# Changing a minibinder against V-type ATP synthase subunit F

The surface this binder covers on subunit F of a bacterial V-type ATP synthase is made of strands, helices and the loops between them. The binder lays three helices of its own across it.

Target sequence: MSKIVIVGEKEDILPYQSIGVEIEPVKTVADTIVVLRKVAQSPDVGMILITENMAEQCLDTITELRSRTSVAITIIPTEQGSRHTGTMDLNKEIARSVGLDIVTKE

Starting binder, 75 residues: MSEKEKKAVELIKKMSSEEKKKLIKQLLLILSEAAEQMRKYAESGDPEKLENFRKAFIKLRKKIFKAIKRMKEMN

Backbone model:
């Protein structure tokens, strides 16, 4: 069973409980490293989503865990993502397959 | 229904229309980032790790679409 875990500051990640995934609130770089190592080595975890602001402070740990485990680690933006280039086209594709089709076909 | 899924439904029921719109946008962006990471990994990654990534991505996508469907039904 592949569990999905979201790591970040509480205020940034609390809303994601609404999709039924586990959240791991963290406050410091040290806490984040401990949580990342614990979660990445858990046999029931398949994916970690970590907020960009926390990931920037522990990139070495993320690189190590990607090489040592089979867990999928994806860095996600917070409210104001810093990776805007290209996301417009991809958001358009996703919206057409789910959100836009549902809204426009009413 | 699991306790986690029951919690998810309860949270959605409490959300305003604006909170739902904002969350939908963020969820689609997360899915976009995961898809891009998977695509990059496919170009230079280990086949076993790619398969694990693909399985996790499918699960993430399913959870996101389910949540979006619920938010629209409760609007």
């Amino acid at each position: 069973m592949s569990k999905i875990v979201i790591v970040g500051e509480k205020e940034d990640i609390l809303p994601y409980q609404s999709i039924g995934v586990e959240i791991e609130p963290v406050k410091t770089v040290a806490d984040t490293i401990v949580v990342l190592r614990k979660v990445a080595q858990s046999p029931d975890v398949g994916m970690i989503l970590i907020t960009e602001n926390m990931a920037e402070q522990c990139l070495d740990t993320i690189t190590e865990l990607r090489s040592r485990t089979s867990v999928a680690i994806t860095i996600i933006p917070t409210e104001q993502g810093s990776r805007h280039t290209g996301t417009m086209d991809l958001n358009k594709e996703i919206a057409r397959s789910v959100g836009l089709d549902i809204v426009t076909k009413e | 229904m699991s306790e986690k899924e029951k919690k998810a439904v309860e949270l959605i029921k409490k959300m305003s229309s604006e909170e739902k719109k904002k969350l939908i946008k963020q969820l689609l962006l997360i899915l976009s980032e995961a898809a891009e990471q998977m695509r990059k990994y496919a170009e230079s990654g280990d086949p076993e790790k790619l398969e694990n990534f693909r399985k996790a991505f499918i699960k993430l996508r399913k959870k996101i679409f389910k949540a979006i469907k619920r938010m629209k039904e409760m609007n």

Every structure and binding effect described here is computed, and none is measured. Each mutant is made from, and compared with, the best design so far, called the incumbent. Residues belong to the binder unless marked as the target's.

1. What do K7H, A34L and K63F do together? K7 (helix 1) grazes target Q17, A34 (helix 2) grazes target T74, and K63 (helix 3) lies on target V21 while hydrogen-bonding to the target's G20 backbone. The mutant is predicted to impair binding and is dropped. H7 still grazes Q17, L34 reaches target M47, L49 and T74, and F63 keeps V21 but cannot make the hydrogen bond. The binder shifts, perhaps to accommodate the added bulk.

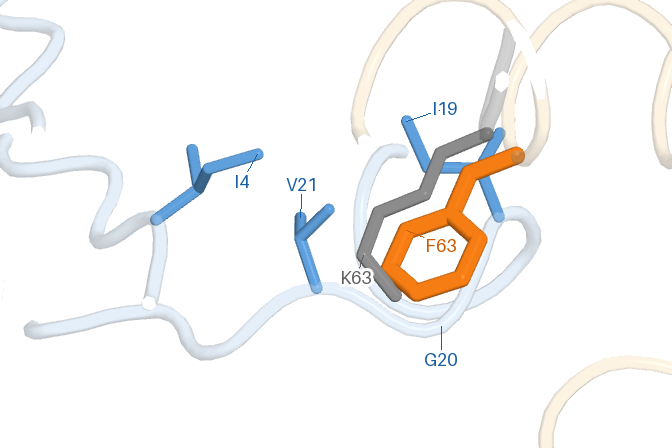
K63F beside target I19, G20 and V21, with the old side chain gray, the new one orange and target residues blue. Each close-up shows one of several predicted models, with close polar atoms joined by dashes; the description keeps to bonds found in a majority of the models.

2. How about Q26M, where Q26 (helix 2) brushes target Y16 and E79, with A56M, where A56 (helix 3) rests on target G46 and M47? This pair is predicted to improve binding, and the mutant becomes the incumbent. M26 lies against target P77 and T78, M56 extends to target S2 and I4, and N52 gains hydrogen bonds to the target backbone at G46 and S70. Flexible, nonpolar methionines plausibly fill spare room, though their separate contributions are unknown.

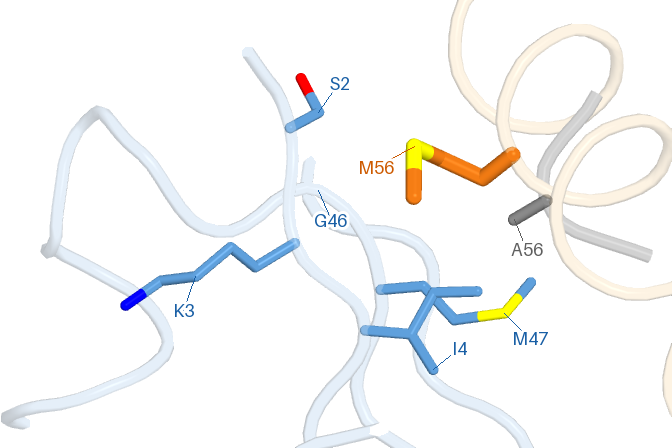
A56M with target S2, I4, G46 and M47.

3. Can helix 3 take F53M and L60G, given that F53 covers target M47 and A72, and L60 covers target I4, M47 and L49? Predicted binding is about the same, so the incumbent stays. M53 retains only A72, and G60 hardly reaches the target. New contacts from E33 and Q37 around target T74 to P77 may offset the losses.

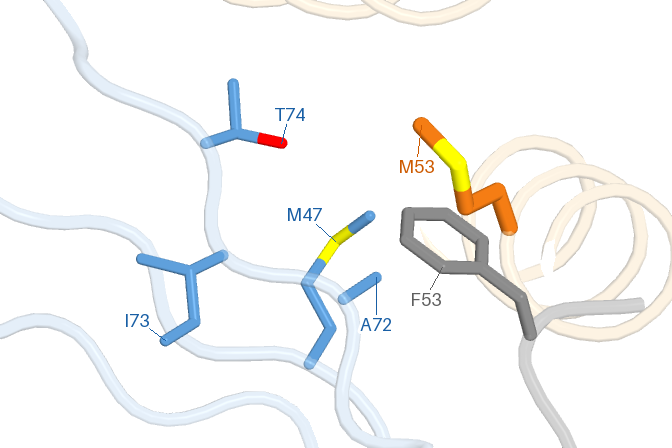
F53M with target M47, A72 and T74.

4. What follows from A8S, A34V and A67P? A8 (helix 1) sits on target S18, A34 skims target T74, and A67 (helix 3) sits on target I19. Together they are predicted to impair binding. S8 hydrogen-bonds to the S18 backbone, V34 meets T74 and P67 keeps I19, but I12 and K63 lose packing. Proline may distort helix 3, since it lacks the backbone NH that helices rely on.

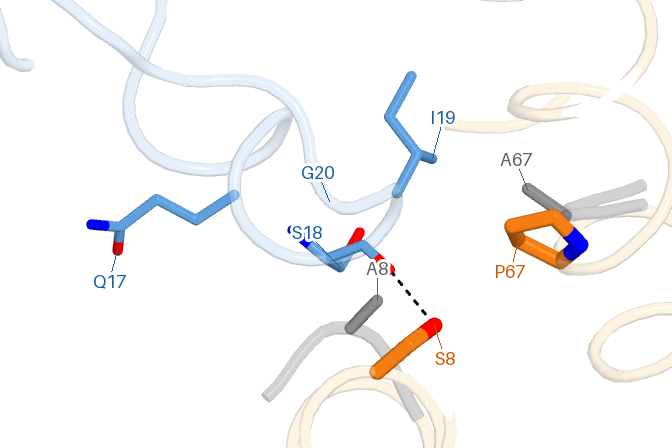
A8S and A67P near target Q17, S18 and I19.

5. How does a mutant with A8T, M15S and M56W fare? A8 touches target S18, M15 (a loop) brushes target P15 and S18, and M56 spans target S2, I4, G46 and M47. The prediction is impaired binding. T8 keeps S18, S15 loses contact, and W56 adds target M1 and K3. However, K49 and N52 lose hydrogen bonds to the target backbone, so the large ring may unsettle its neighbours.

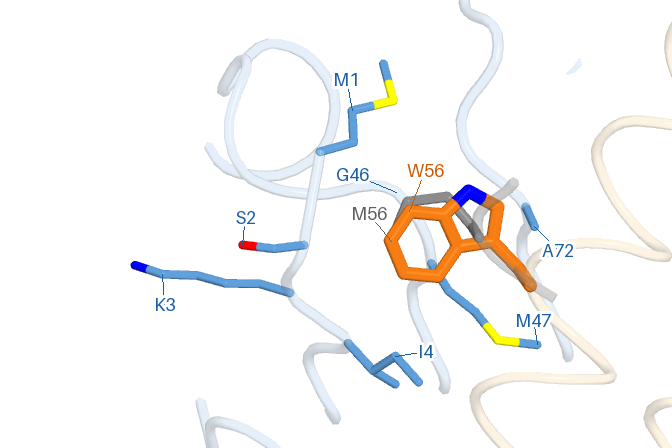
M56W with target M1, S2, K3, I4, G46 and M47.

6. What if helix 1 receives K4I and A8G, where K4 lies along target G20 and V21 and A8 meets target S18? The changes leave predicted binding essentially level, and neither is kept. I4 adds target E22, while G8 only skims target Q17 and S18. A small gain may cancel a small loss.

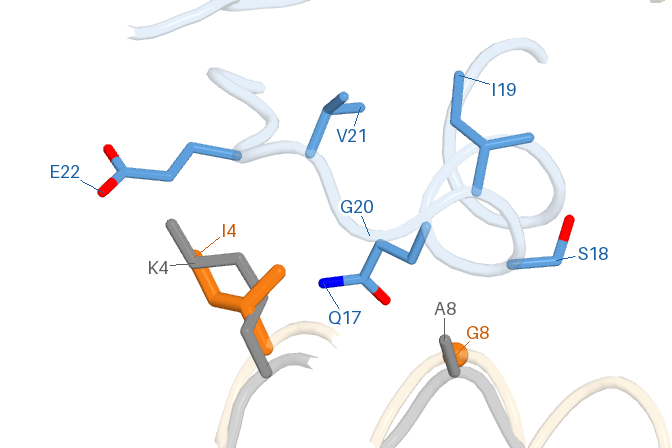
K4I and A8G along target Q17 to E22.

7. Do L28A and Y41H matter, in helix 2, where L28 leans on target V98 and Y41 grazes target R66 and V71? No appreciable effect on binding is predicted, and the incumbent remains. Neither new residue keeps a steady contact, which suggests that both positions are peripheral.

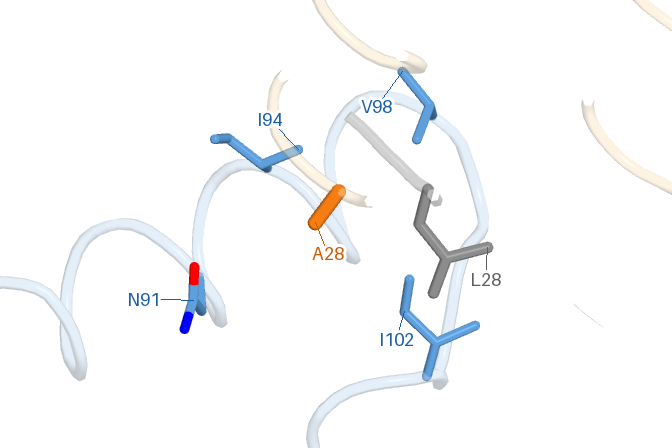
L28A near target I94, V98 and I102.

8. What comes of L23S, L27F and N52F? In helix 2, L23 touches target Y16 and L27 touches target Y16 and I19; N52 (helix 3) hydrogen-bonds to the target backbone at G46 and S70. This combination is predicted to impair binding. S23 loses contact, F27 keeps its partners, and F52 rests on G46 and S70 without bonding to them. Lost nonpolar cover and lost hydrogen bonds could each contribute.

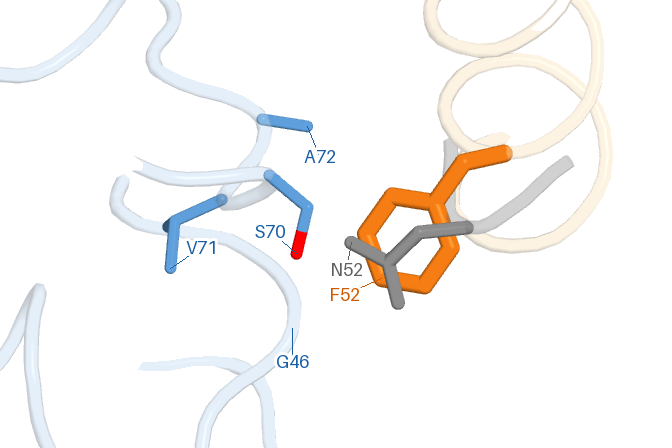
N52F with target G46 and S70.

9. How does helix 3 respond to K59L and I64W? K59 hydrogen-bonds to the target's S2 backbone and lies on target I4, while I64 just reaches target I19. Binding is predicted to suffer. L59 touches S2 and I4 without the hydrogen bond. W64 spreads over target I19, V21 and L49, but K63 loses its hold on target G20 and V21, possibly through crowding.

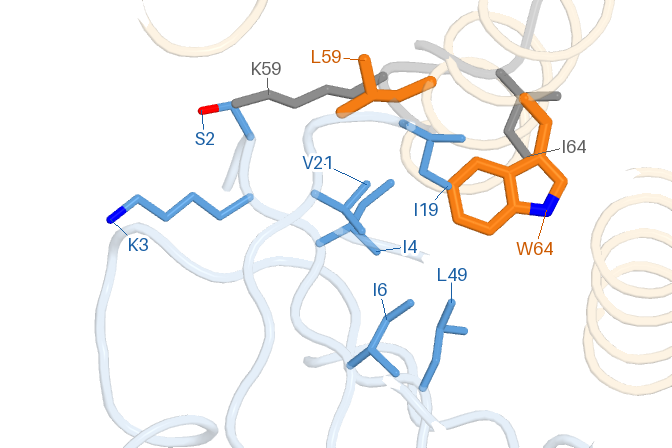
K59L and I64W with target S2, I4, I19, V21 and L49.

10. What about I12V, where I12 (helix 1) rests on target S18, and M26N, where M26 rests on target P77 and T78? The model predicts that they impair binding. V12 pulls back from S18, and N26 touches target Y16 instead of the loop. Asparagine is probably too short and polar to replace methionine there.

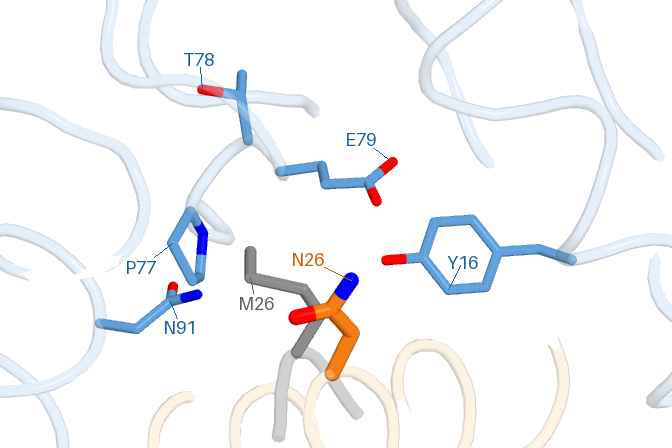
M26N with target Y16, P77 and T78.

11. And if I12V, at target S18, is paired with Y41E, whose tyrosine skims target R66 and V71? Predicted binding hardly moves, and the mutant is set aside. The binder shifts, with V12 and E41 only grazing S18 and R66. Since I12V is tolerated here, M26N is the likelier cause of the previous result.

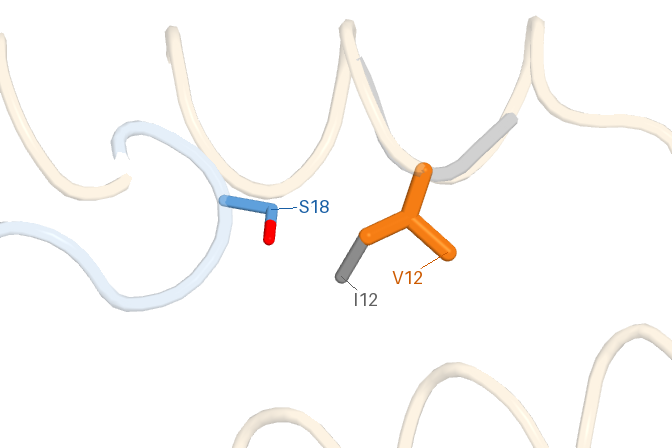
I12V beside target S18, with the old binder superimposed on the new pose.

12. Where do L23F, I30V and K72R lead? L23 meets target Y16, I30 (helix 2) meets target Y16 and I76, and K72 (helix 3) hydrogen-bonds to the target's I102 backbone. The mutant ties with the incumbent in predicted binding and is not kept. F23 adds target P15, V30 keeps its partners, and R72 moves to target E106. The cover over Y16 apparently tolerates different nonpolar shapes.

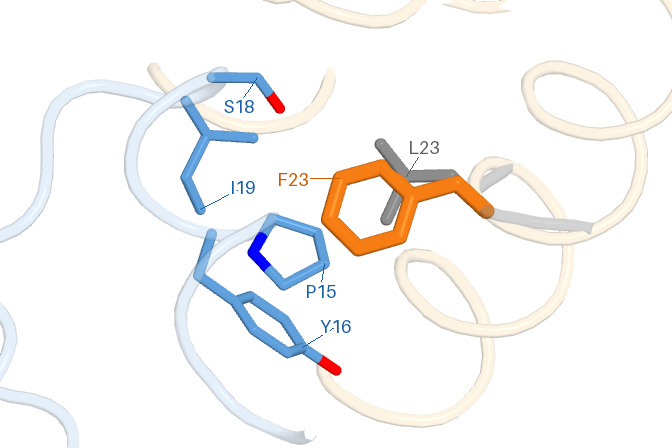
L23F with target P15 and Y16, the old binder overlaid on the new pose.

13. What is the effect of L29D, I64F and A67I? L29 (helix 2) lies on target P77, I64 grazes target I19, and A67 rests against that same residue. They are predicted to impair binding severely. D29 nearly leaves P77, F64 skims target V21 and L49, and I67 keeps I19. The binder shifts, and helix 1 loses packing on target Q17 and S18. A charge beside nonpolar proline and extra bulk in helix 3 are both plausible causes.

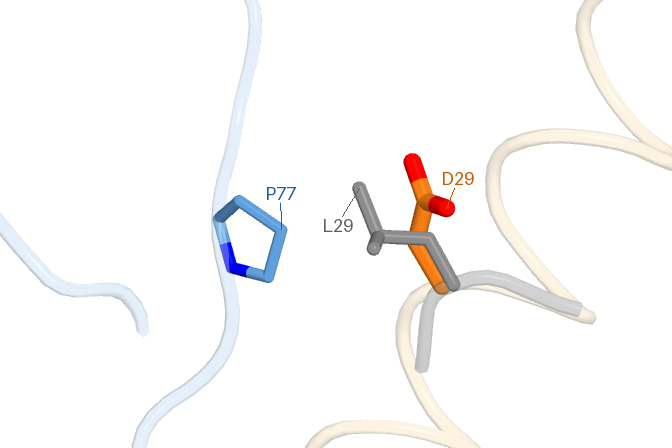
L29D beside target P77, with the old binder aligned to the new pose.

14. What happens when A8G, at target S18, accompanies M56E, where methionine bridges target S2, I4, G46 and M47? Binding is predicted to stay much the same, as does the incumbent. G8 makes only light contact. E56 hydrogen-bonds to S2 and lies along target G46, M47 and A72, so a slim polar side chain seems able to trade some packing for a hydrogen bond.

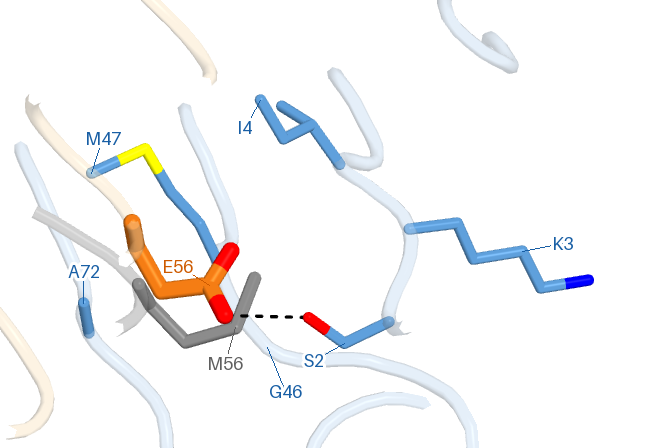
M56E with target S2, G46, M47 and A72.

15. How do I12V, K21N and K63S play out? I12 touches target S18, K21 (helix 2) touches target V103, and K63 lies across target I4 and V21 while bonding to the target's G20 backbone. The trio is predicted to impair binding. V12 recedes, N21 loses contact, and S63 merely brushes target I19. Serine probably lacks the reach this position needs.

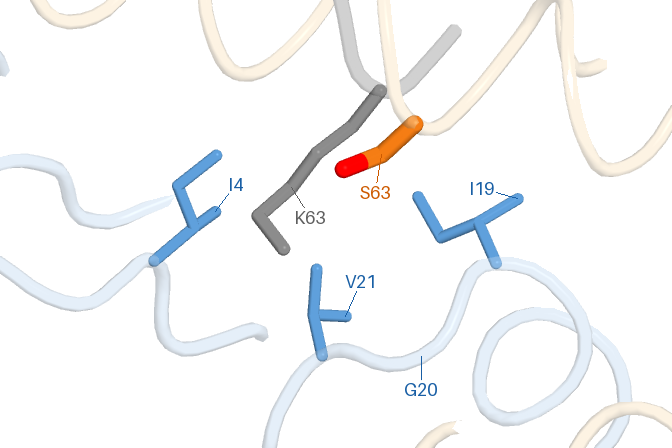
K63S with target I4, I19, G20 and V21.

16. What do three tyrosines, K22Y, F53Y and K63Y, bring? K22 (helix 2) forms a salt bridge with target E79, F53 covers target M47 and A72, and K63 contacts target I4, G20 and V21. No clear change in binding is predicted, so none is adopted. Y22 keeps touching E79 and hydrogen-bonds to target R83, Y53 adds a hydrogen bond to target T74, and Y63 covers target I4, I19 and V21. These gains may balance the lysines' lost polar interactions.

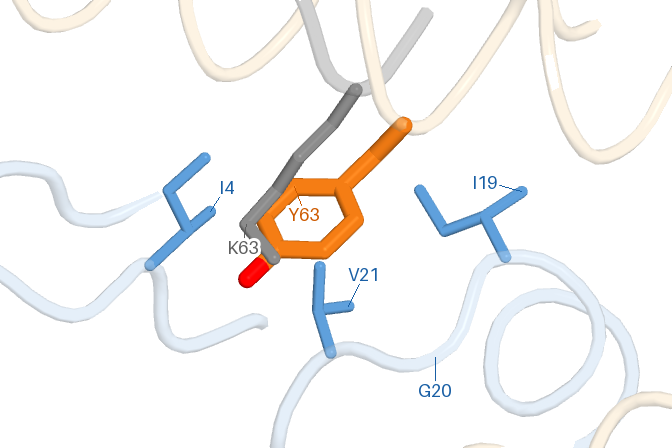
K63Y with target I4, I19, G20 and V21.

17. What results from A8G, at target S18, with Q37R, where Q37 (helix 2) hydrogen-bonds to target R66? The pair is about neutral for predicted binding and is not retained. G8 again makes little contact. R37 lies against R66, where packing may compensate for repulsion between like charges.

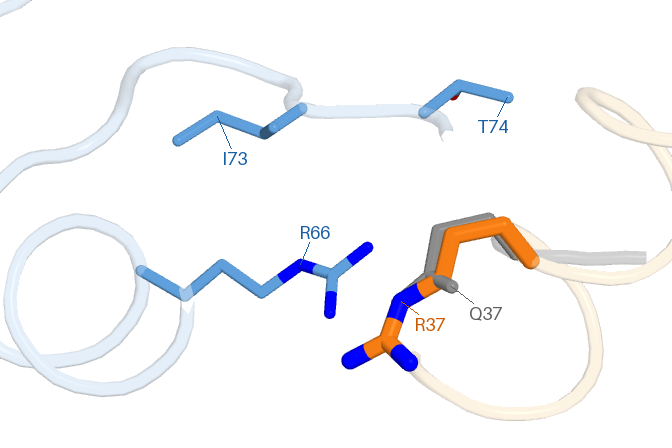
Q37R beside target R66.

18. What of A8P, N52G and M56F? A8 meets target S18, N52 bonds to the target backbone at G46 and S70, and M56 covers target S2, I4, G46 and M47. These changes are predicted to impair binding. P8 keeps S18, G52 loses contact, and F56 gives up I4. The missing hydrogen bonds may matter, and both proline and glycine tend to destabilize helices.

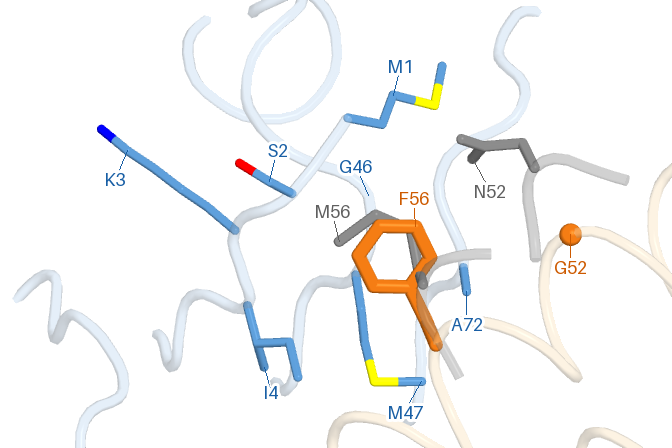
M56F and N52G with target S2, I4, G46 and M47.

19. What do K4I, Q37R and N52H yield? K4 lies on target G20 and V21, Q37 bonds to target R66, and N52 bonds to the target backbone at G46 and S70. This mutant is predicted to improve binding and becomes the incumbent. I4 adds target E22, R37 lies against R66, and H52 keeps both hydrogen bonds while also resting on G46. K4I and Q37R each appeared in neutral mutants alongside A8G, which points toward H52, although no mutant isolates it.

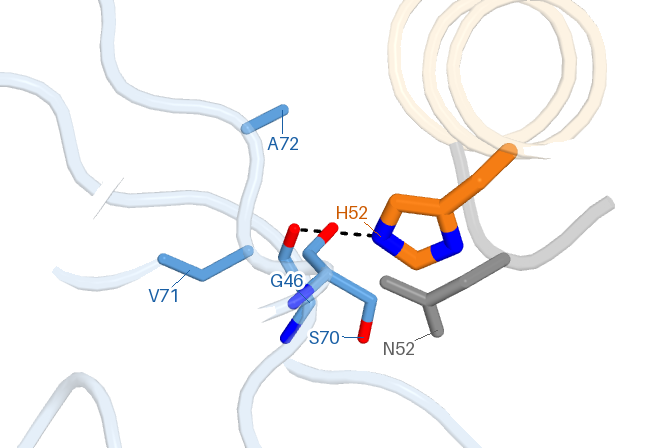
N52H with target G46 and S70.

The overall best design is this mutant, carrying K4I, Q26M, Q37R, N52H and A56M. It is predicted to bind far better than the starting binder, with a confidently modelled interface.

Final binder: MSEIEKKAVELIKKMSSEEKKKLIKMLLLILSEAAERMRKYAESGDPEKLEHFRKMFIKLRKKIFKAIKRMKEMN

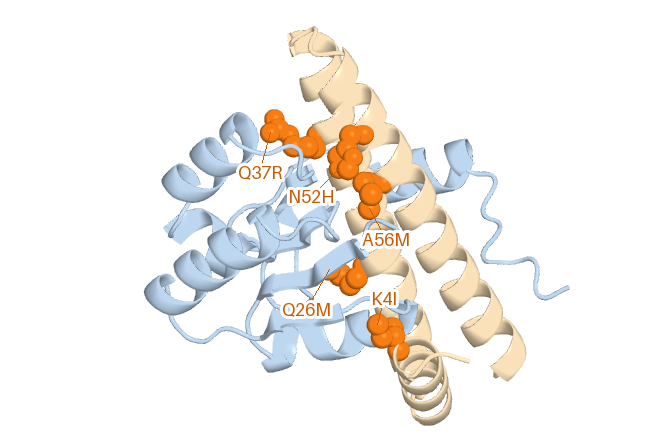
The final complex, with the target pale blue, the binder pale orange and side chains that differ from the start as orange spheres.

What does this target want? Most changes came in groups, so each lesson is an inference. The predictions favor nonpolar side chains at binder positions 23, 26, 27, 29 and 30, covering target Y16, I19 and I76 to T78. In helix 3 they favor a slim, flexible residue such as methionine at 56, reaching toward target S2, I4, G46 and M47, and a hydrogen-bond donor such as histidine at 52, facing the target backbone at G46 and S70. Lysines at 59 and 63 supply both packing and backbone hydrogen bonds, though tyrosine is tolerated at 63.

The predictions argue against large rings at 56 or 64, anything larger than alanine at 8, 34 or 67, short polar residues at 23, 26, 29 or 63, and side chains that cannot hydrogen-bond at 52. Added contacts appear to help most when they leave the neighbouring ones in place.